A methionine sits in an exposed loop of a cold-shock protein from Actinomycetota, with a glycine on one side and a phenylalanine on the other. That loop was the centre of the site for the nanobody we will follow. Everything said here about structures and binding came from computer prediction, and none of it was measured at the bench.

The target: MPQATVRRYDSHTRSGVLIADDGATEYPIDSEAMDSGMFRFLRPGQRVTFDVIETGDGPVIRNLRIGIA

The starting nanobody, numbered sequentially rather than by an antibody scheme: EVQLVESGGGLVQPGGSLRLSCAASDYTLRIEGTGWYRQAPGKGREFVAAIHDTGGQNYADSVKGRFTISRDNSKNTVYLQMNSLRAEDTAVYYCAAPLGMGDDVDYWGQGTQVTVSS

Modelled complex:
Amino acid sequence: MPQATVRRYDSHTRSGVLIADDGATEYPIDSEAMDSGMFRFLRPGQRVTFDVIETGDGPVIRNLRIGIA
Amino acid sequence: EVQLVESGGGLVQPGGSLRLSCAASDYTLRIEGTGWYRQAPGKGREFVAAIHDTGGQNYADSVKGRFTISRDNSKNTVYLQMNSLRAEDTAVYYCAAPLGMGDDVDYWGQGTQVTVSS
């Protein structure tokens, strides 16, 4: 189950970036990612788990949840 | 200080049902996004189900079709309806929420025991 940390989040655009534990792999957060899961807002440093959904335009993330490991 | 409080746990036979509830101790705070997690003896805590502030739901594969998360805004309470319970569902169940107070920590309840046994 993928986990990452919120690197940044902009509540105006409802977008941001997760950073994986390797300190290099990034996952973009968009409004669809925010409309799922359990978060109305994110804060830098928040640990999350999430689903990765493969699309024709590459992977997207969904269902952001409180990270537990 | 805000606390989440779970209730509704107990002992039930396989195939039975229970409904868990999660509410904030400060009745003036609205519970928004909420998740249920569980921890069986000797295992790590695992995700069960979550509900978004707008009503969207998601579930762990192990509980899909058997568990339903819901919200009653008039009572400021989130529920987990557990049907077709199995021995492997035995765990302490915790609700958790990223309450909108700007804190660096997520809020967790103290847990409620669910035991599925003949």

The methionine was the target's M38. The nanobody's CDR2 lay against its loop, the E32 and D53 side chains formed salt bridges with target R40, and the framework covered target R65, I66 and I68. Each variant was compared with the parent, the best design up to that point.

We began with G33→A/H52→Y. G33, in CDR1, grazed target M38, while H52, in CDR2, lay along target D35 to M38 and hydrogen-bonded to the backbone of M34, G37 and F39. The predicted effect on binding was strongly negative. No reliable pose emerged, perhaps because tyrosine could not reproduce the histidine's compact hydrogen bonding.

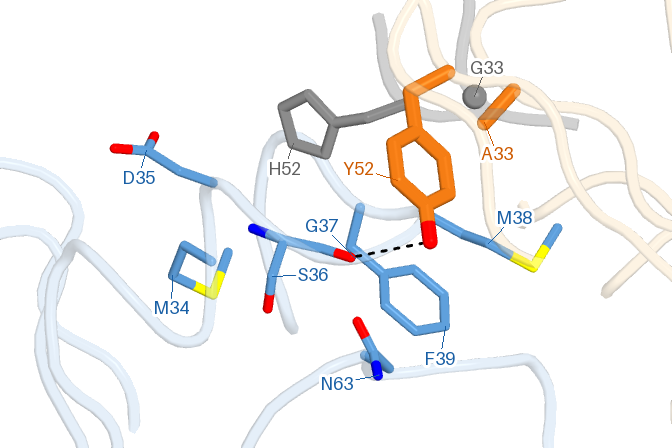
H52→Y and G33→A beside target M34 to F39, with old side chains gray, new ones orange and target residues blue. Only one of the repeated predictions is pictured each time, with dashes for its possible hydrogen bonds; the text counts only contacts that most of the models share.

In G33→I/G35→F/D104→N, both CDR1 glycines had brushed target M38, and D104, in CDR3, had brushed R43. With these substitutions in place, predicted binding fell sharply. The complex was too uncertain to read, but bulky side chains may have filled space the methionine needed.

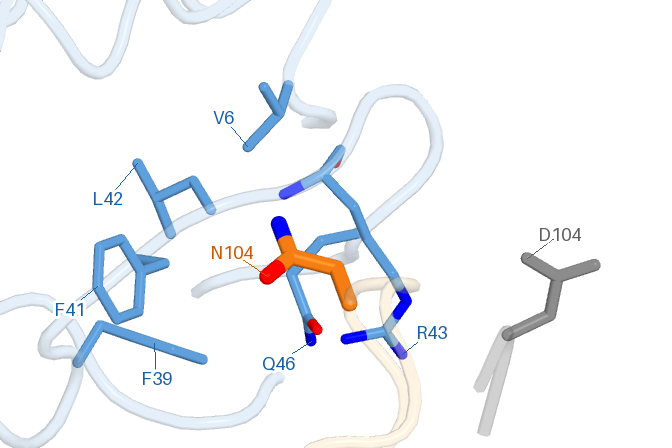
D104→N near target F39, F41, R43 and Q46, with the variant laid onto the parent's pose.

G35→D/D104→S revisited two of those light contacts with target M38 and R43. Modelled binding was far weaker than the parent's, with no dependable pose. A carboxylate beside a greasy methionine would plausibly be costly to bury.

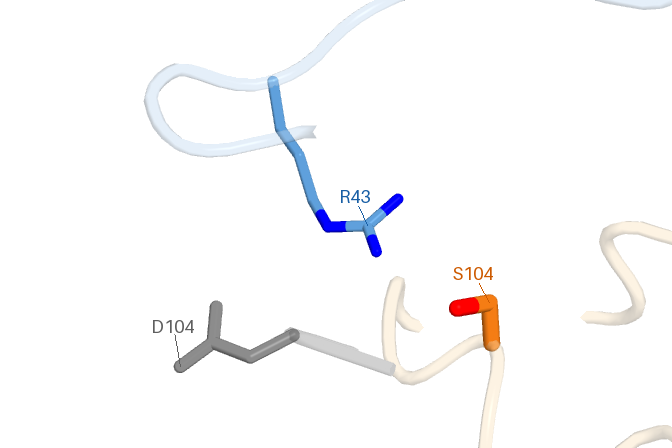
D104→S near target R43, with the variant laid onto the parent's pose.

H52→Y/N58→E changed the loop-binding histidine and a CDR2 asparagine that rested on target N63 and hydrogen-bonded to R65. Once the pair was introduced, the predicted interaction weakened greatly and the pose became uncertain. Glutamate might have suited the arginine, but any benefit was hidden in a variant that also lacked H52.

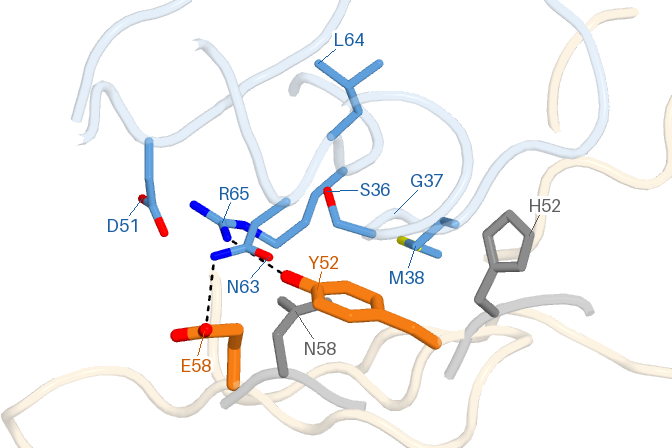
H52→Y and N58→E near target S36 to M38 and N63 to R65.

E32→D/H52→F/V105→P altered the CDR1 salt bridge to target R40, the histidine, and a CDR3 valine with no steady contact. Computed binding was greatly diminished, with no convincing placement. Aspartate has a shorter reach, phenylalanine has no ring nitrogens for hydrogen bonding, and proline constrains a loop, so any of them could have contributed.

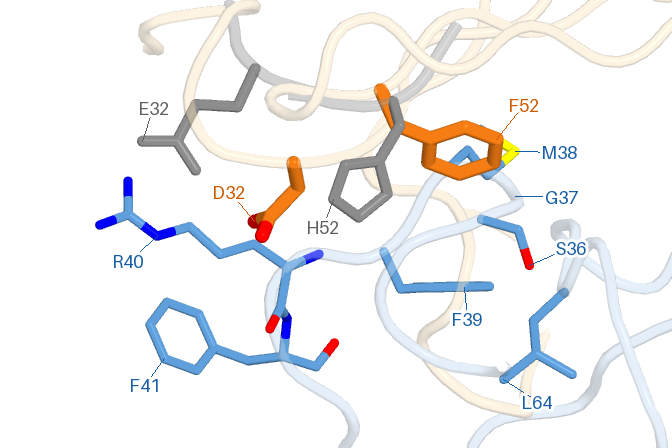
H52→F and E32→D near target S36 to F41, with the variant laid onto the parent's pose.

N58→R/V105→P replaced the partner of target N63 and R65, along with that same unengaged valine. The predicted effect was strongly negative, and the pose was unresolved. An arginine facing R65 could have been repelled, although the proline remained a suspect.

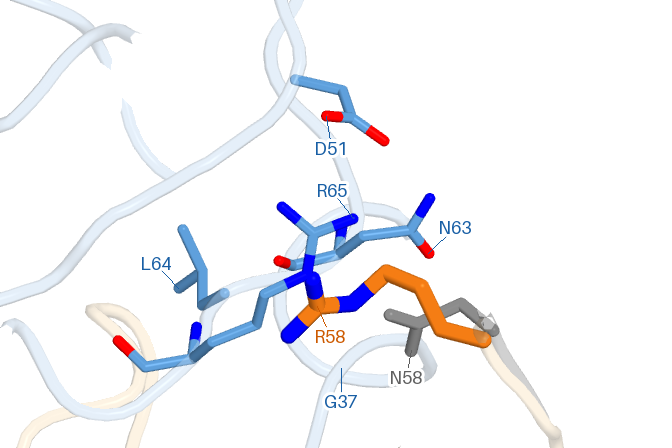
N58→R near target N63 and R65, with the variant laid onto the parent's pose.

G33→K/H52→F/V105→Q again changed the glycine beside target M38, the histidine and the free valine. Predicted binding fell steeply, leaving no trustworthy contacts. Every substitution at binder position 33 had accompanied such a loss, which suggested little room there, though none was tested alone.

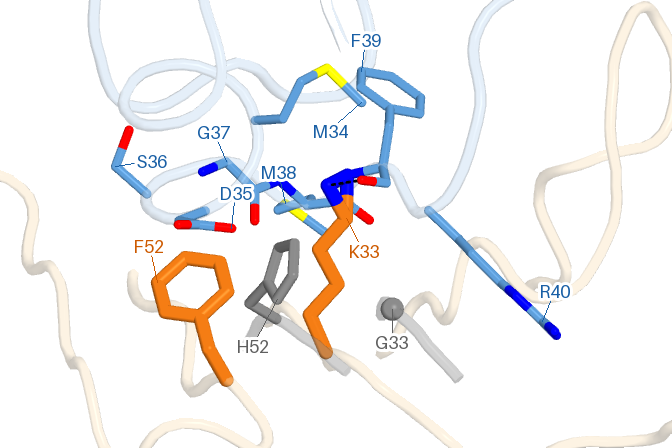
H52→F and G33→K beside target M34 to R40.

In G35→L/I51→R, the glycine had skimmed target M38, and the CDR2 isoleucine had skimmed G37 and M38. Binding was expected to be much weaker than the parent's, and no firm pose was found. Leucine may have crowded the methionine, or arginine may have disturbed a position that usually faces the nanobody's core.

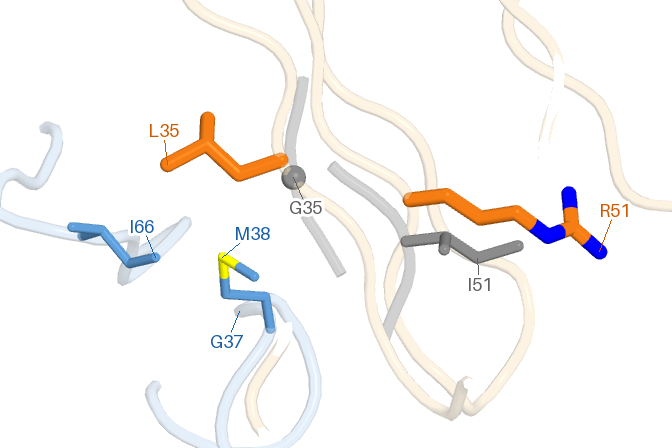
G35→L and I51→R near target G37, M38 and I66.

D53→A/G56→S/V105→L removed the CDR2 salt bridge to target R40, changed a glycine that grazed G37, and lengthened the free valine. Once these were introduced, the predicted interaction strengthened, and this variant became the parent. A53 only brushed R40, and S56 lightly met target D35 and S36, but L105 now lay against R43, G45 and Q46. The leucine's extra reach was a plausible reason, though it was not isolated. The D53 salt bridge was evidently dispensable in this combination.

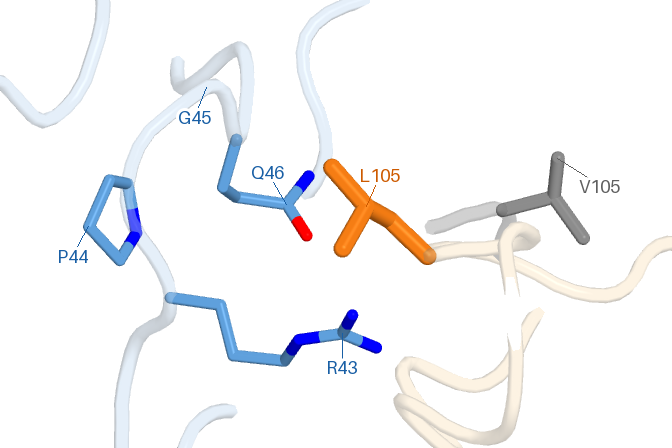
V105→L beside target R43, P44, G45 and Q46.

G35→M/H52→L/G100→D replaced the glycine near target M38, the histidine, and a CDR3 glycine that grazed R43. Modelled binding was greatly diminished. The binder's M35 touched target M38 and I66, L52 touched G37 and M38, D100 met F41, and framework R45 reached I68. However, the histidine's hydrogen bonds vanished, as did the one from framework Y37 to the backbone of target I66. The added packing apparently could not replace them.

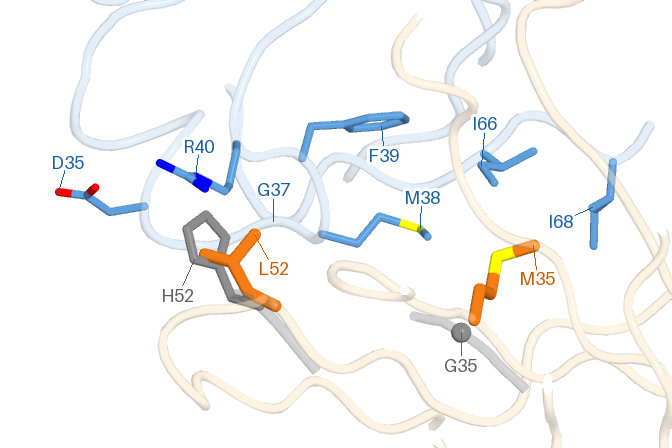
H52→L and G35→M near target G37 to R40, I66 and I68.

A96→I/A97→F enlarged two CDR3 alanines that lightly touched target M38 and I66. The predicted effect was strongly negative, with no credible pose. Hydrophobic side chains suit those partners chemically, so lack of space was the likelier problem.

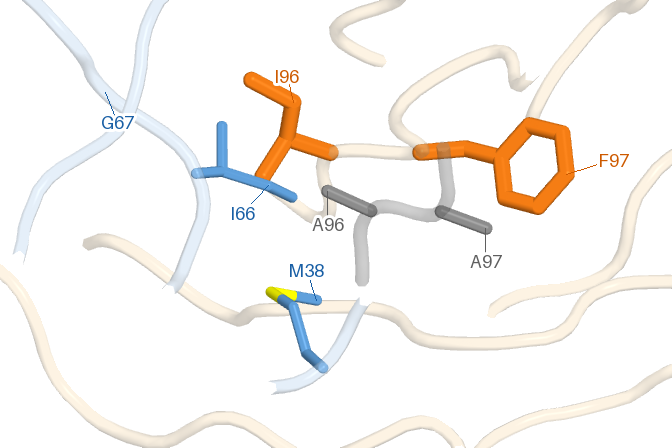
A96→I and A97→F near target M38, I66 and G67.

In T34→A/D104→Y, the CDR1 threonine had grazed target M38 and the aspartate had grazed R43. Predicted binding rose, and the variant was carried forward as the parent. A34 remained a marginal contact, whereas Y104 packed against target F39 and F41 and hydrogen-bonded to the backbone of R40 and F41. L105 gave up its contacts with R43 and Q46. Tyrosine probably mattered most, offering an aromatic ring along with hydrogen bonding, a combination the earlier asparagine and serine lacked. Still, it was never tested without A34.

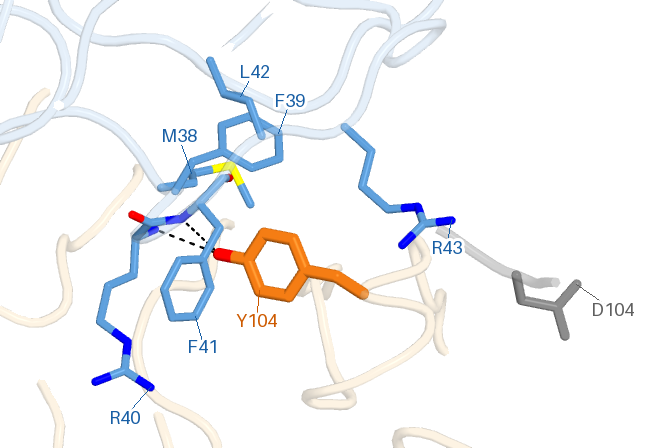
D104→Y beside target M38 to R43, with the old binder laid onto the new pose.

A50→Y/N58→V/Y104→E changed the CDR2 alanine resting on target M38, the asparagine bonded to R65, and the tyrosine on F39 and F41. Computed binding was far weaker than the parent's. Y50 spread across target S36 to M38, N63 and R65, and L105 regained its contacts. But V58 lost the bond to R65, E104 barely reached R43, and H52 lost its backbone bond to G37. Giving up the aromatic contact and displacing the histidine probably outweighed the gains.

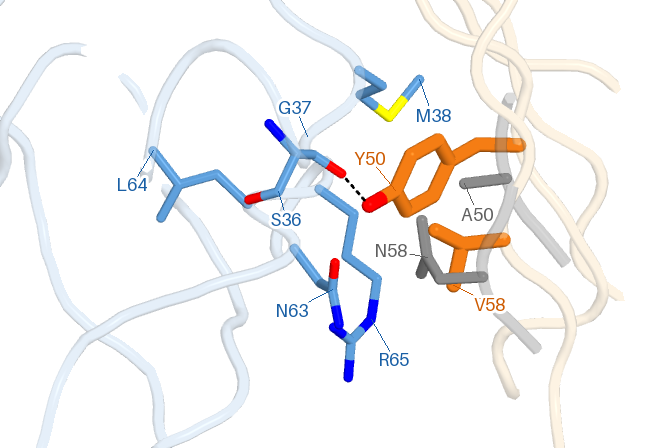
A50→Y and N58→V near target S36 to M38 and N63 to R65.

In A34→M/A50→L/M101→F, both alanines had bordered target M38, and the CDR3 methionine had rested on F41. The predicted interaction weakened greatly. The binder's M34 added little, L50 touched target G37, N63 and R65 instead of M38, and F101 left F41. H52 lost its bonds to G37 and F39, suggesting again that bulk at position 50 disturbed its fit.

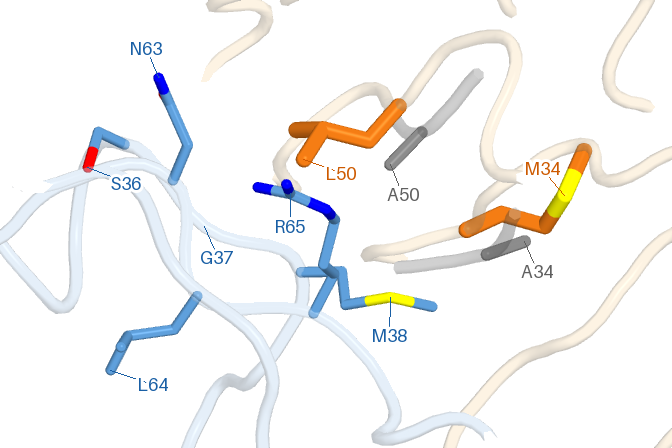
A50→L and A34→M near target S36 to M38 and N63 to R65.

P98→A/D106→I replaced a CDR3 proline lying on target F39 and an aspartate that hydrogen-bonded to Q46 and touched I66. Predicted binding was severely diminished, and the pose could not be trusted. Alanine may have loosened the loop, while isoleucine's side chain could not supply the hydrogen bond.

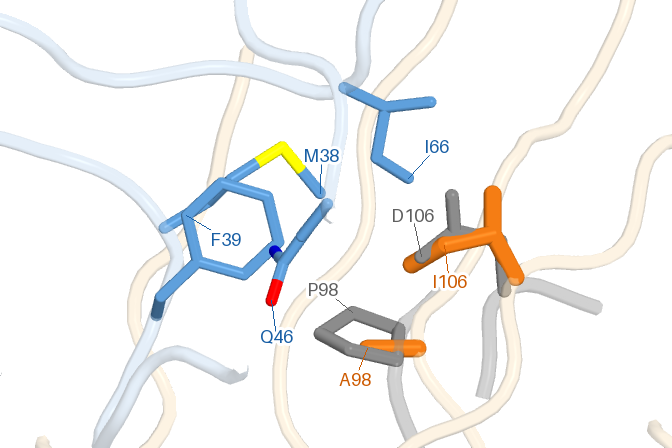
D106→I and P98→A near target M38, F39, Q46 and I66.

N58→R/M101→L changed the residues holding target N63, R65 and F41. The predicted effect was strongly negative. R58 still touched N63 but no longer bonded to R65, and L101 had no steady contact. A50 also slipped off M38, and H52 lost its backbone bond to G37. Charge repulsion at R65 and a poorer fit against F41 were both plausible causes.

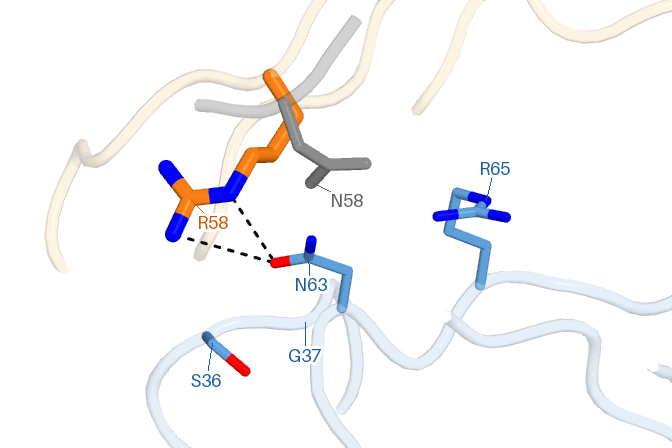
N58→R near target S36, G37, N63 and R65.

The best design overall carried T34→A/D53→A/G56→S/D104→Y/V105→L. It had a confidently modelled interface and far better predicted binding than the starting nanobody.

Its sequence: EVQLVESGGGLVQPGGSLRLSCAASDYTLRIEGAGWYRQAPGKGREFVAAIHATGSQNYADSVKGRFTISRDNSKNTVYLQMNSLRAEDTAVYYCAAPLGMGDYLDYWGQGTQVTVSS

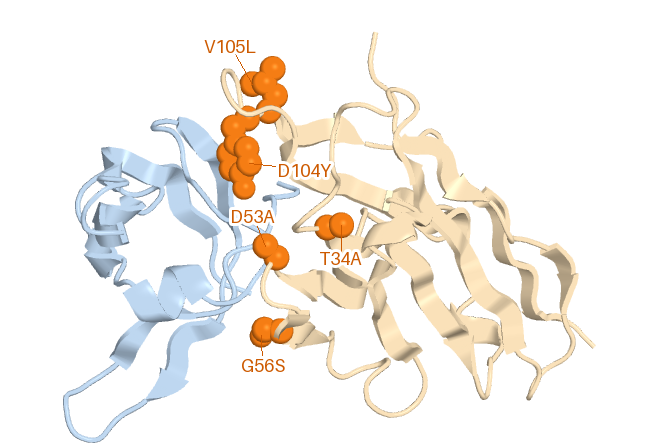
The whole final complex, with the target pale blue, the binder pale orange and side chains that differ from the start as orange spheres.

So what did this target want? Since substitutions always came in groups, the individual preferences remained inferences. The predictions favored histidine at binder position 52 to bond with the loop's backbone, and small residues at 33, 35, 50, 96 and 97 to leave room for target M38. They favored covering target F39 and F41 with the binder's P98, M101 and Y104, with leucine alongside at 105. The binder's E32, N58 and D106 supplied polar partners for target R40, R65 and Q46, while framework Y37, F47 and W108 covered the stretch from R65 to I68. The predictions argued against bulk around M38, positive charge facing R65, and trading backbone hydrogen bonds for extra packing.